A site built from small side chains, exposed backbone and scattered charges poses an awkward chemical problem: a binder must cover the nonpolar patches while replacing the hydrogen bonds that nearby polar groups made with water. The target here was a UPF0033 domain-containing protein from the Terrabacteria group.

Target sequence: MITVDARGVACPLPVVKTKKAIEALEKPEMVEVLVDNEIAVQNVTKLAKSMQCGVKSEKLGEKEFRLEIQVGDAALKQPEVKEAAVCQPDQIGNTVVVVSSDKMGEGNEELGHVLIKGFLFAVTQLDELPKTMLFYNGGAKLTTEGSESLEDLKSLEAQGVEIMTCGTCLDYYGLKEKLKVGTVTNMYSIVETMNQAGRIIRP

The starting design was a helical minibinder of 73 residues: SELERYLEILERFGFPEEEIEEIKRAFEESKSLEELEEKLEKIFEKYREKNPRFTRRMMRNMMARLMAAWAAA

Here is the predicted structure of the unmutated complex.
Amino acid sequence: MITVDARGVACPLPVVKTKKAIEALEKPEMVEVLVDNEIAVQNVTKLAKSMQCGVKSEKLGEKEFRLEIQVGDAALKQPEVKEAAVCQPDQIGNTVVVVSSDKMGEGNEELGHVLIKGFLFAVTQLDELPKTMLFYNGGAKLTTEGSESLEDLKSLEAQGVEIMTCGTCLDYYGLKEKLKVGTVTNMYSIVETMNQAGRIIRP
Amino acid sequence: SELERYLEILERFGFPEEEIEEIKRAFEESKSLEELEEKLEKIFEKYREKNPRFTRRMMRNMMARLMAAWAAA
Repeated sequence: MITVDARGVACPLPVVKTKKAIEALEKPEMVEVLVDNEIAVQNVTKLAKSMQCGVKSEKLGEKEFRLEIQVGDAALKQPEVKEAAVCQPDQIGNTVVVVSSDKMGEGNEELGHVLIKGFLFAVTQLDELPKTMLFYNGGAKLTTEGSESLEDLKSLEAQGVEIMTCGTCLDYYGLKEKLKVGTVTNMYSIVETMNQAGRIIRP
Repeated sequence: SELERYLEILERFGFPEEEIEEIKRAFEESKSLEELEEKLEKIFEKYREKNPRFTRRMMRNMMARLMAAWAAA
């Protein structure tokens, strides 16, 4: 049995190390893979299945997971499989943050503007970053020139958070050429994204 | 390209043009993910030393995106 220790390494290395270990085998054998997060378990499982290997996994502790991969003759004859197709950053969840206003909550307007800035900063501090942030209506003012939240949003985008702003809303506010972070989207894409979310946070 | 799009994101985040070119060169010259990882780590650690608000978490996430893009190319 060959052991691949991929704990403490970033995506896509758990998949790459596992693939290289399988490809180095000259005969059928079991491969043990150790990883430290559930996303890595999913990625390595997907790789093993794409290589026609048997695979099972178990959780050994908070940050300790073990996979057993049964490598047979079919896997040893497989063409190359691209590892990157199965990679997401291991600190990105399936949460969608929906920012429909440049104020958080109802009540005092000045306080609401202070609160939404604090909310966006706090998002940068989450252990698990959101998958997507959607901005529409008054929220479109937060992704455009002049927003005090641009540094925080640019940091989130650089770390893999998808930031999208409603194009119709940008047009309405005259902000189309002033978008400074993320991309332009439409209402159809916004609704589809919200519908597929595992969790929605709307401040 | 995917690399060029992501380099624009990093530039908007605040990476100087010199460091963007270093990242691009590491991406184009590396022959393995291990080699790319080593080159990127040096670039990002140098940046982190000059930029205290740039955390190891940010570094790891950005490196992962670059390495995934490289592997897909």

The binder's helix 1 lay against the target helix carrying E157 and A158, its helix 3 touched target V16, and its helix 4 reached from target D127 and Q159 across to P12. All structures and outcomes here reflect how a prediction model saw the interface, and none was measured. Each variant was compared with the parent sequence, meaning the best design up to that point.

## Variant 1: L33F/N61Q

L33F/N61Q ranked far worse than the parent sequence. In helix 3, F33 rested on target V16 as the leucine had. In helix 4, Q61 lay against target Q91 and Q159 but lacked the asparagine's hydrogen bond to Q159. The extra methylene may have carried the amide past its partner, though the phenylalanine could share the blame.

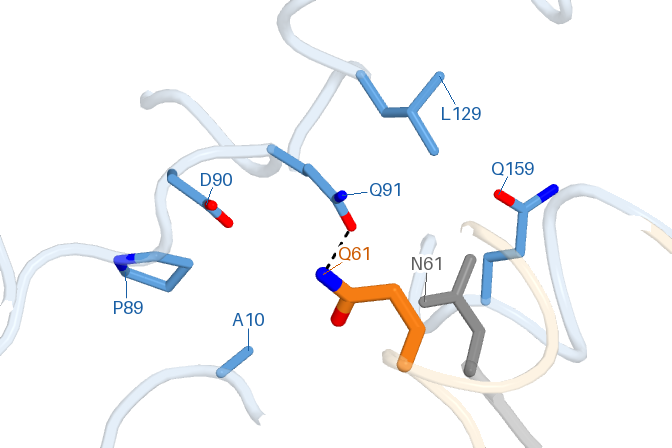
N61Q, with the old side chain in gray, the new one in orange, and target residues including Q91 and Q159 in blue. These views use one predicted model apiece and draw its polar contacts as dashes; only those that persist from model to model count as bonds in the text.

## Variant 2: M62I/R65N

M62I/R65N, both in helix 4, ranked about level with the parent sequence and was not kept. I62 preserved the methionine's contact with target A158. N65 exchanged the arginine's packing on target G160 for a hydrogen bond to the Q159 backbone, and binder F13 picked up target K154, all without net benefit.

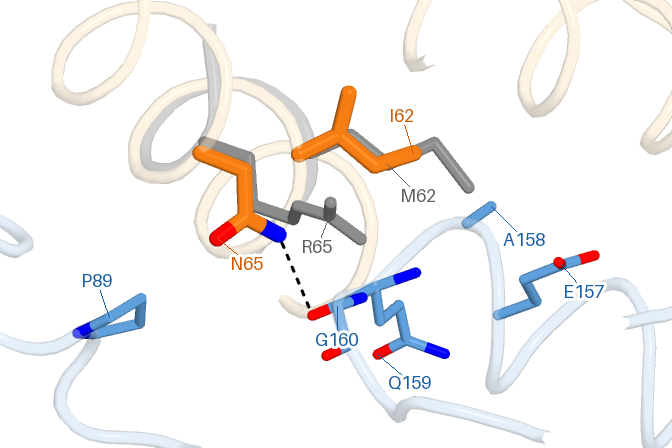
R65N and M62I beside target A158, Q159 and G160.

## Variant 3: F13W/A71K

F13W/A71K brought a large predicted loss. F13 in helix 1 had covered target S155 and A158, and A71 in helix 4 had touched target A84. The variant could not be placed reliably, so its contacts were unknown. An oversized ring or a charge near nonpolar surface might each have been responsible.

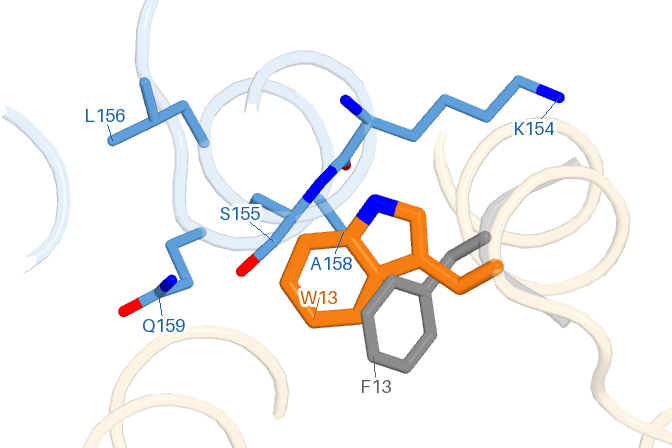
F13W near target S155 and A158, with the variant laid onto the earlier design's pose.

## Variant 4: E37R/N61Q

E37R/N61Q was a poorer predicted binder. Position 37 in helix 3 only grazed target L13, whichever charge it carried. Q61 stayed against target Q159 but again lost the hydrogen bond, and binder M67 came away from target L13. The repeated loss cast suspicion on glutamine without isolating it.

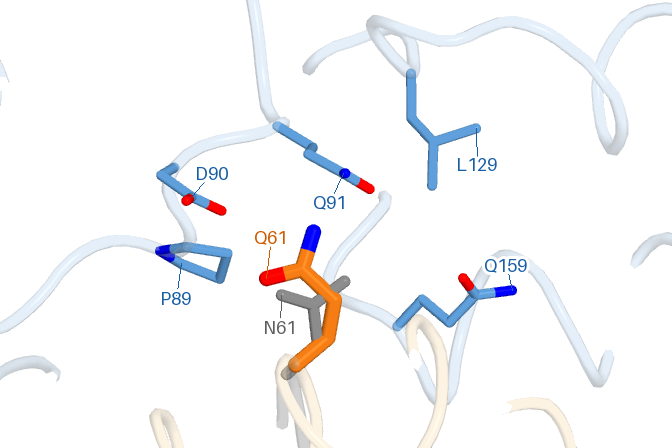
N61Q among target Q91, L129 and Q159.

## Variant 5: M58R/R65V

The helix 4 pair M58R/R65V was inferior by the score. R58 lay on target Q159 as the methionine had, and binder M62 now touched Q159 too. V65, however, only skimmed target A158 to G160, where the arginine had rested on G160. Valine's short reach and modest helix propensity were plausible costs, as was the new charge at 58.

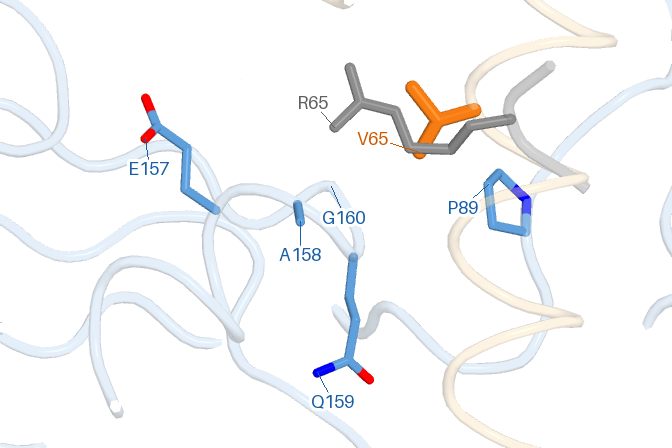
R65V opposite target A158, Q159 and G160.

## Variant 6: A64S/A71L

A64S/A71L ranked better and became the parent sequence. In helix 4, A64 had hardly reached target A10 and C11, whereas serine hydrogen-bonded to the C11 backbone. L71 settled on target P12 in place of the alanine's contact with A84. Binder L33 also gained target L13, and binder R60 bonded to the backbone of target V9.

A small hydroxyl suits exposed backbone and a leucine suits a proline ring, so either mutation could have supplied the gain.

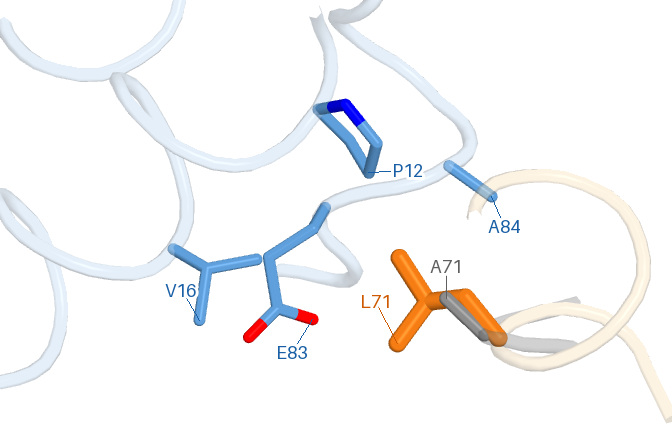
A71L with target P12, V16, E83 and A84.

## Variant 7: S64A/R65N

S64A/R65N left the ranking essentially unchanged, and the parent sequence stayed. Restoring alanine removed the bond to target C11, while N65 gave up the arginine's packing on target G160 and only brushed that region. Binder L33 gained target P12. This hinted that L71 had mattered more than S64, although the second mutation blurred the comparison.

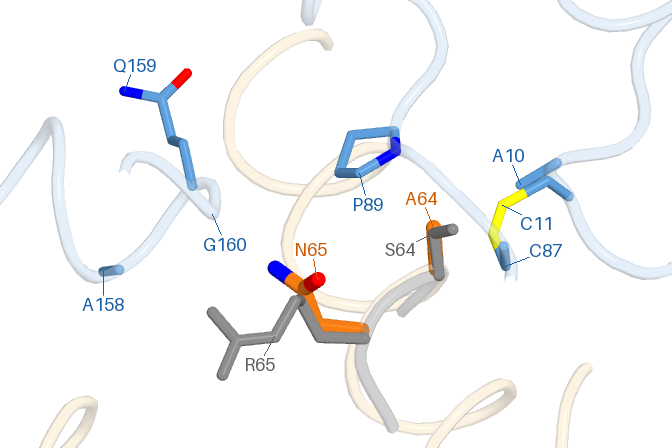
R65N and S64A near target C11, P89, Q159 and G160.

## Variant 8: R65N/A68M

R65N/A68M was predicted to bind more tightly, and both mutations were carried forward. A68 in helix 4 had scarcely met target P12, but methionine extended across C11, P12 and P89. N65 traded the contact with target G160 for a hydrogen bond to the Q159 backbone, while binder R60 lost a salt bridge to target D36.

Since R65N had appeared twice without a gain, the likelier source was the flexible methionine filling nonpolar space between the prolines. The two mutations may also have cooperated.

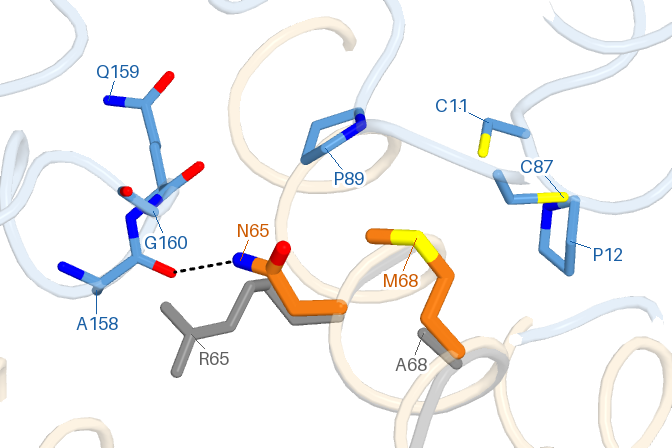
R65N and A68M with target C11, P12, P89 and Q159.

## Variant 9: R53G/S64A

R53G/S64A was far inferior by the score. In the parent sequence, loop residue R53 had paired with target E151, and S64 had bonded to the target C11 backbone. No trustworthy arrangement emerged for the variant. S64A had been tolerated in an earlier background, which pointed toward R53G, a mutation that removed a charge and probably loosened the loop.

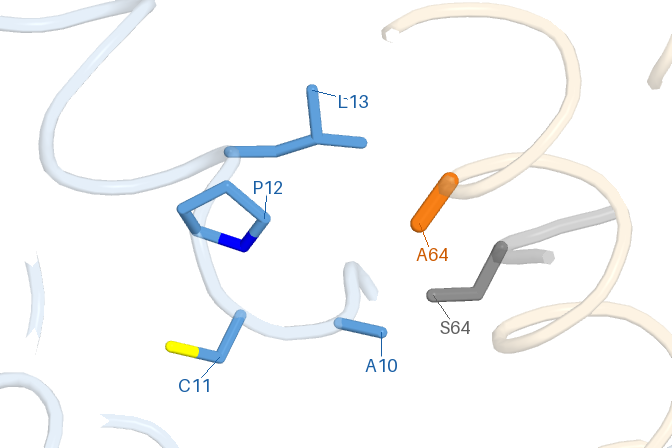
S64A beside target A10, C11, P12 and L13.

## Variant 10: N51D/N61R

N51D/N61R gave a predicted loss. Loop position 51 had no consistent contact with the target in either form. R61 kept a hydrogen bond to target Q159, added bonds to Q91 and the D127 backbone, and lay against L129. Binder R57 and R60 gained salt bridges to target D127 and D36, respectively. These richer contacts did not explain the result.

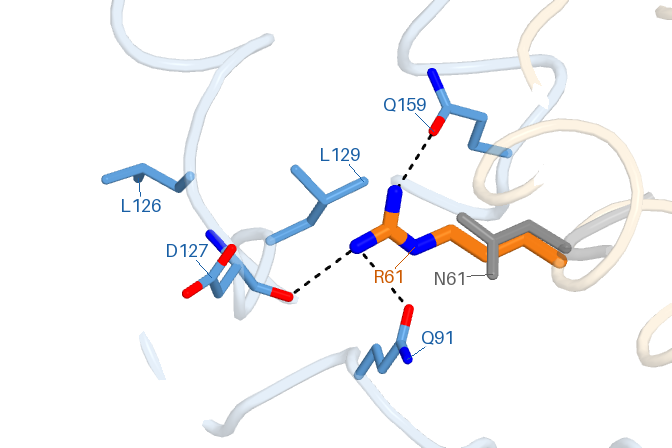
N61R among target Q91, D127, L129 and Q159.

## Variant 11: L33F/N61Q

L33F/N61Q, now made in the updated parent sequence, ranked worse. F33 added target P12 to the leucine's contacts with L13 and V16, while Q61 again failed to hydrogen-bond to target Q159. Binder N65 lost its bond to the Q159 backbone, and binder M68 left target C11.

New contacts from binder R57, R60 and L71 to target Q159, D36 and E83, respectively, apparently did not compensate.

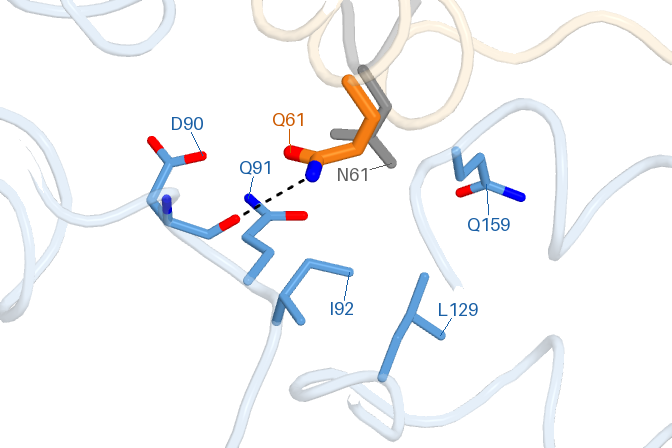
N61Q near target D90, Q91 and Q159.

## Variant 12: R57K/M62R

R57K/M62R, in helix 4, was a much poorer predicted binder. R57 had hydrogen-bonded to the backbone of target T124 and L126, whereas lysine merely leaned on D127. R62 lost the methionine's contact with target A158. Binder I9 and F13 lost target E157 and A158, respectively, and binder N65 lost its backbone bond.

Lysine keeps the charge but lacks arginine's spread of hydrogen-bond donors, and a charge at 62 may have unsettled the nonpolar cluster around A158.

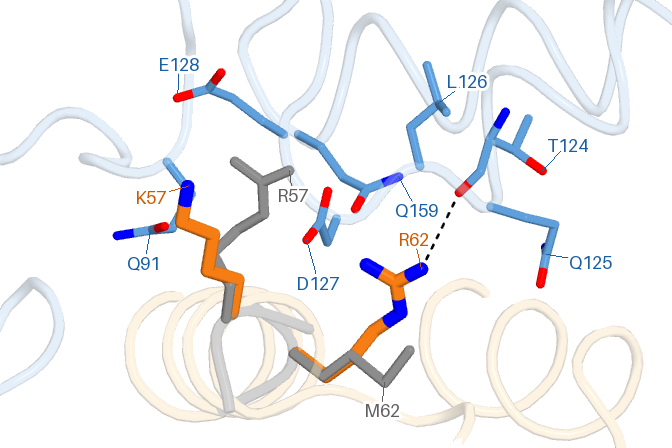
R57K and M62R near target T124, L126, D127 and Q159, with the old binder laid onto the new pose.

## Variant 13: N61D/L71S

N61D/L71S was predicted to bind far more weakly. The binder adopted a different pose, in which D61 had left target Q91 and Q159 to hydrogen-bond with T185 and S189. S71 found no lasting partner to replace target P12. Losing the amide donor, the leucine's nonpolar surface or both could have undermined the original arrangement.

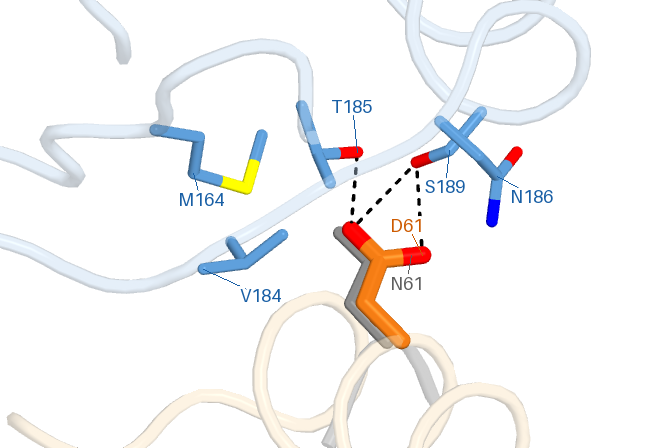
N61D near target T185 and S189, with the old binder laid onto the new pose.

## Variant 14: I9A/R12Q

The helix 1 pair I9A/R12Q ranked worse. A9 still touched target E157 but no longer reached A158, and neutral Q12 could not replace the arginine's salt bridge to E157. Binder Y6 also lost its packing and backbone hydrogen bond at target A158. Although binder M62 gained target Q159, helix 1 seemed less well seated.

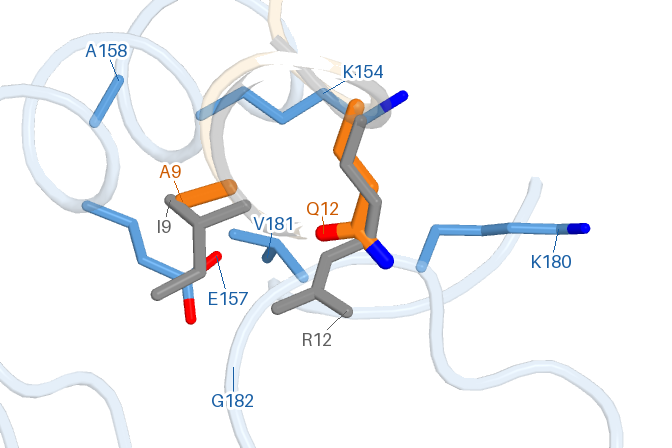
R12Q and I9A opposite target K154, E157 and A158.

## Variant 15: F13A/M68L

F13A/M68L was inferior by the score. L68 kept the methionine's contacts with target C11, P12 and P89, but A13 made only glancing contact where the ring had covered target S155 and A158. Binder L10, R12 and R60 picked up target A158, K154 and D36, respectively. The missing ring looked like the main cost, though it was not tested alone.

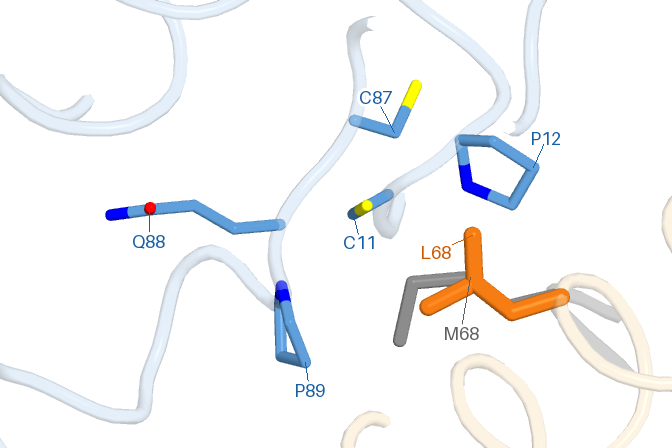
M68L with target C11, P12 and P89.

## Variant 16: Y6W/F13H

Y6W/F13H, both in helix 1, produced a large predicted loss. Y6 had rested on target A158 and hydrogen-bonded to its backbone, whereas W6 lay on G160 without that bond. H13 retained the contacts with target S155 and A158, and binder L33 gained target P12. Removing the tyrosine hydroxyl and putting a more polar ring over A158 may both have hurt.

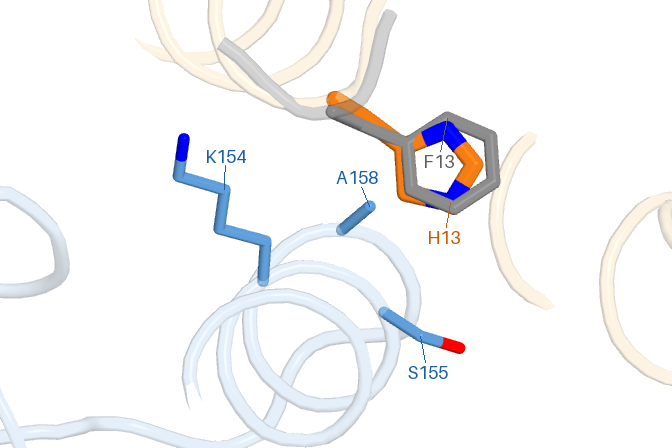
F13H beside target K154, S155 and A158.

## Variant 17: E37L/L71W

E37L/L71W was comparable by the score and was not adopted. W71 spread beyond target P12 onto V15, V16 and A84, and binder N65 gained a hydrogen bond to target Q91. However, L37 barely reached target L13, where the glutamate had packed, and binder L33 lost L13 too. Gains along helix 4 may have offset losses along helix 3.

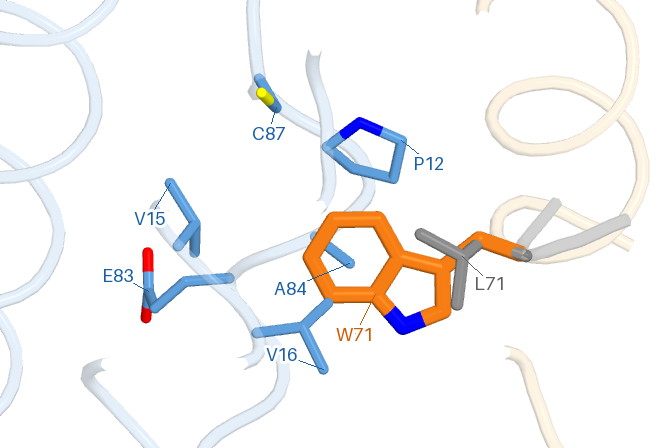
L71W among target P12, V15, V16 and A84.

## Variant 18: E37Q/M67R

E37Q/M67R made no clear difference to the ranking, so the parent sequence stood. In helix 4, R67 preserved the methionine's packing on target P12 and L13, presumably through its aliphatic stem, and added a bond to the C11 backbone. Binder N65 bonded to target Q91, while Q37 drew back from L13.

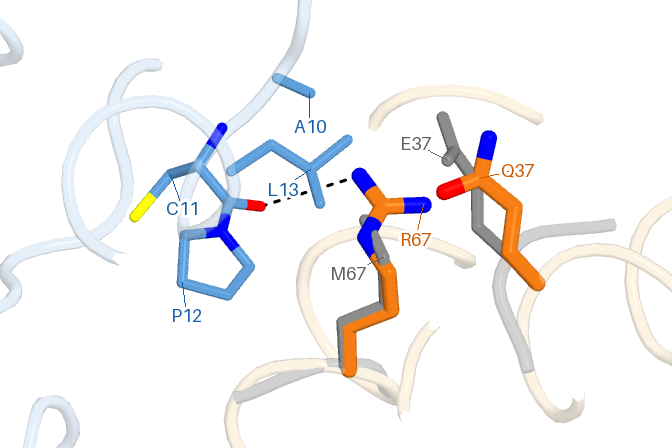
M67R and E37Q near target C11, P12 and L13.

## What this target wanted

The best design was variant 8, which carried A64S/R65N/A68M/A71L relative to the start. It ranked far better than the starting design, and its interface was predicted with confidence.

Final sequence: SELERYLEILERFGFPEEEIEEIKRAFEESKSLEELEEKLEKIFEKYREKNPRFTRRMMRNMMSNLMMAWLAA

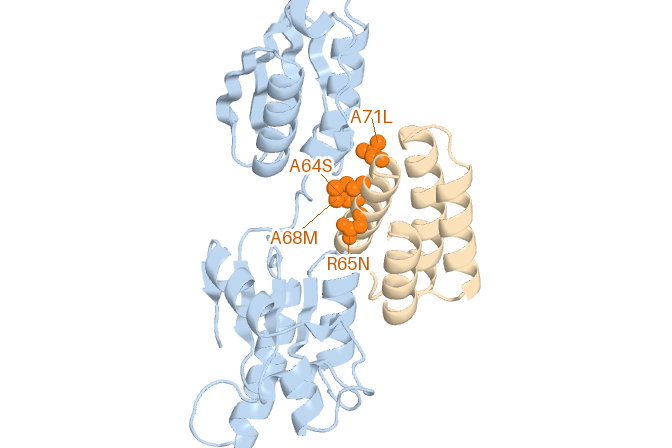
The whole final complex, with the target in pale blue, the binder in pale orange, and side chains that differ from the start as orange spheres.

The predictions favored nonpolar cover on two patches of the target. Around A158, this came from binder Y6, I9, F13 and M62, with isoleucine apparently tolerated at 62. Around P12, L13 and P89, it came from binder L33, M67, M68 and L71, and both predicted gains included replacing an alanine with a larger hydrophobic residue there. Tryptophan at 71 and arginine at 67 were accommodated without a net gain.

Around those patches, the predictions favored polar side chains of a particular length and shape: binder Y6 to the target A158 backbone, R12 to E157, R53 to E151, R57 to the T124 and L126 backbone, and N61 to Q159. Binder S64 and N65 added backbone bonds whose separate value was less clear.

Because mutations came in pairs, the cautions remain inferences. The predictions argued against trimming helix 1 or swapping its aromatic rings, replacing the arginines at 12, 53 and 57, changing N61, adding charge at 58 or 62, and putting lysine or serine at 71. Extra contacts alone were no assurance of a better predicted binder.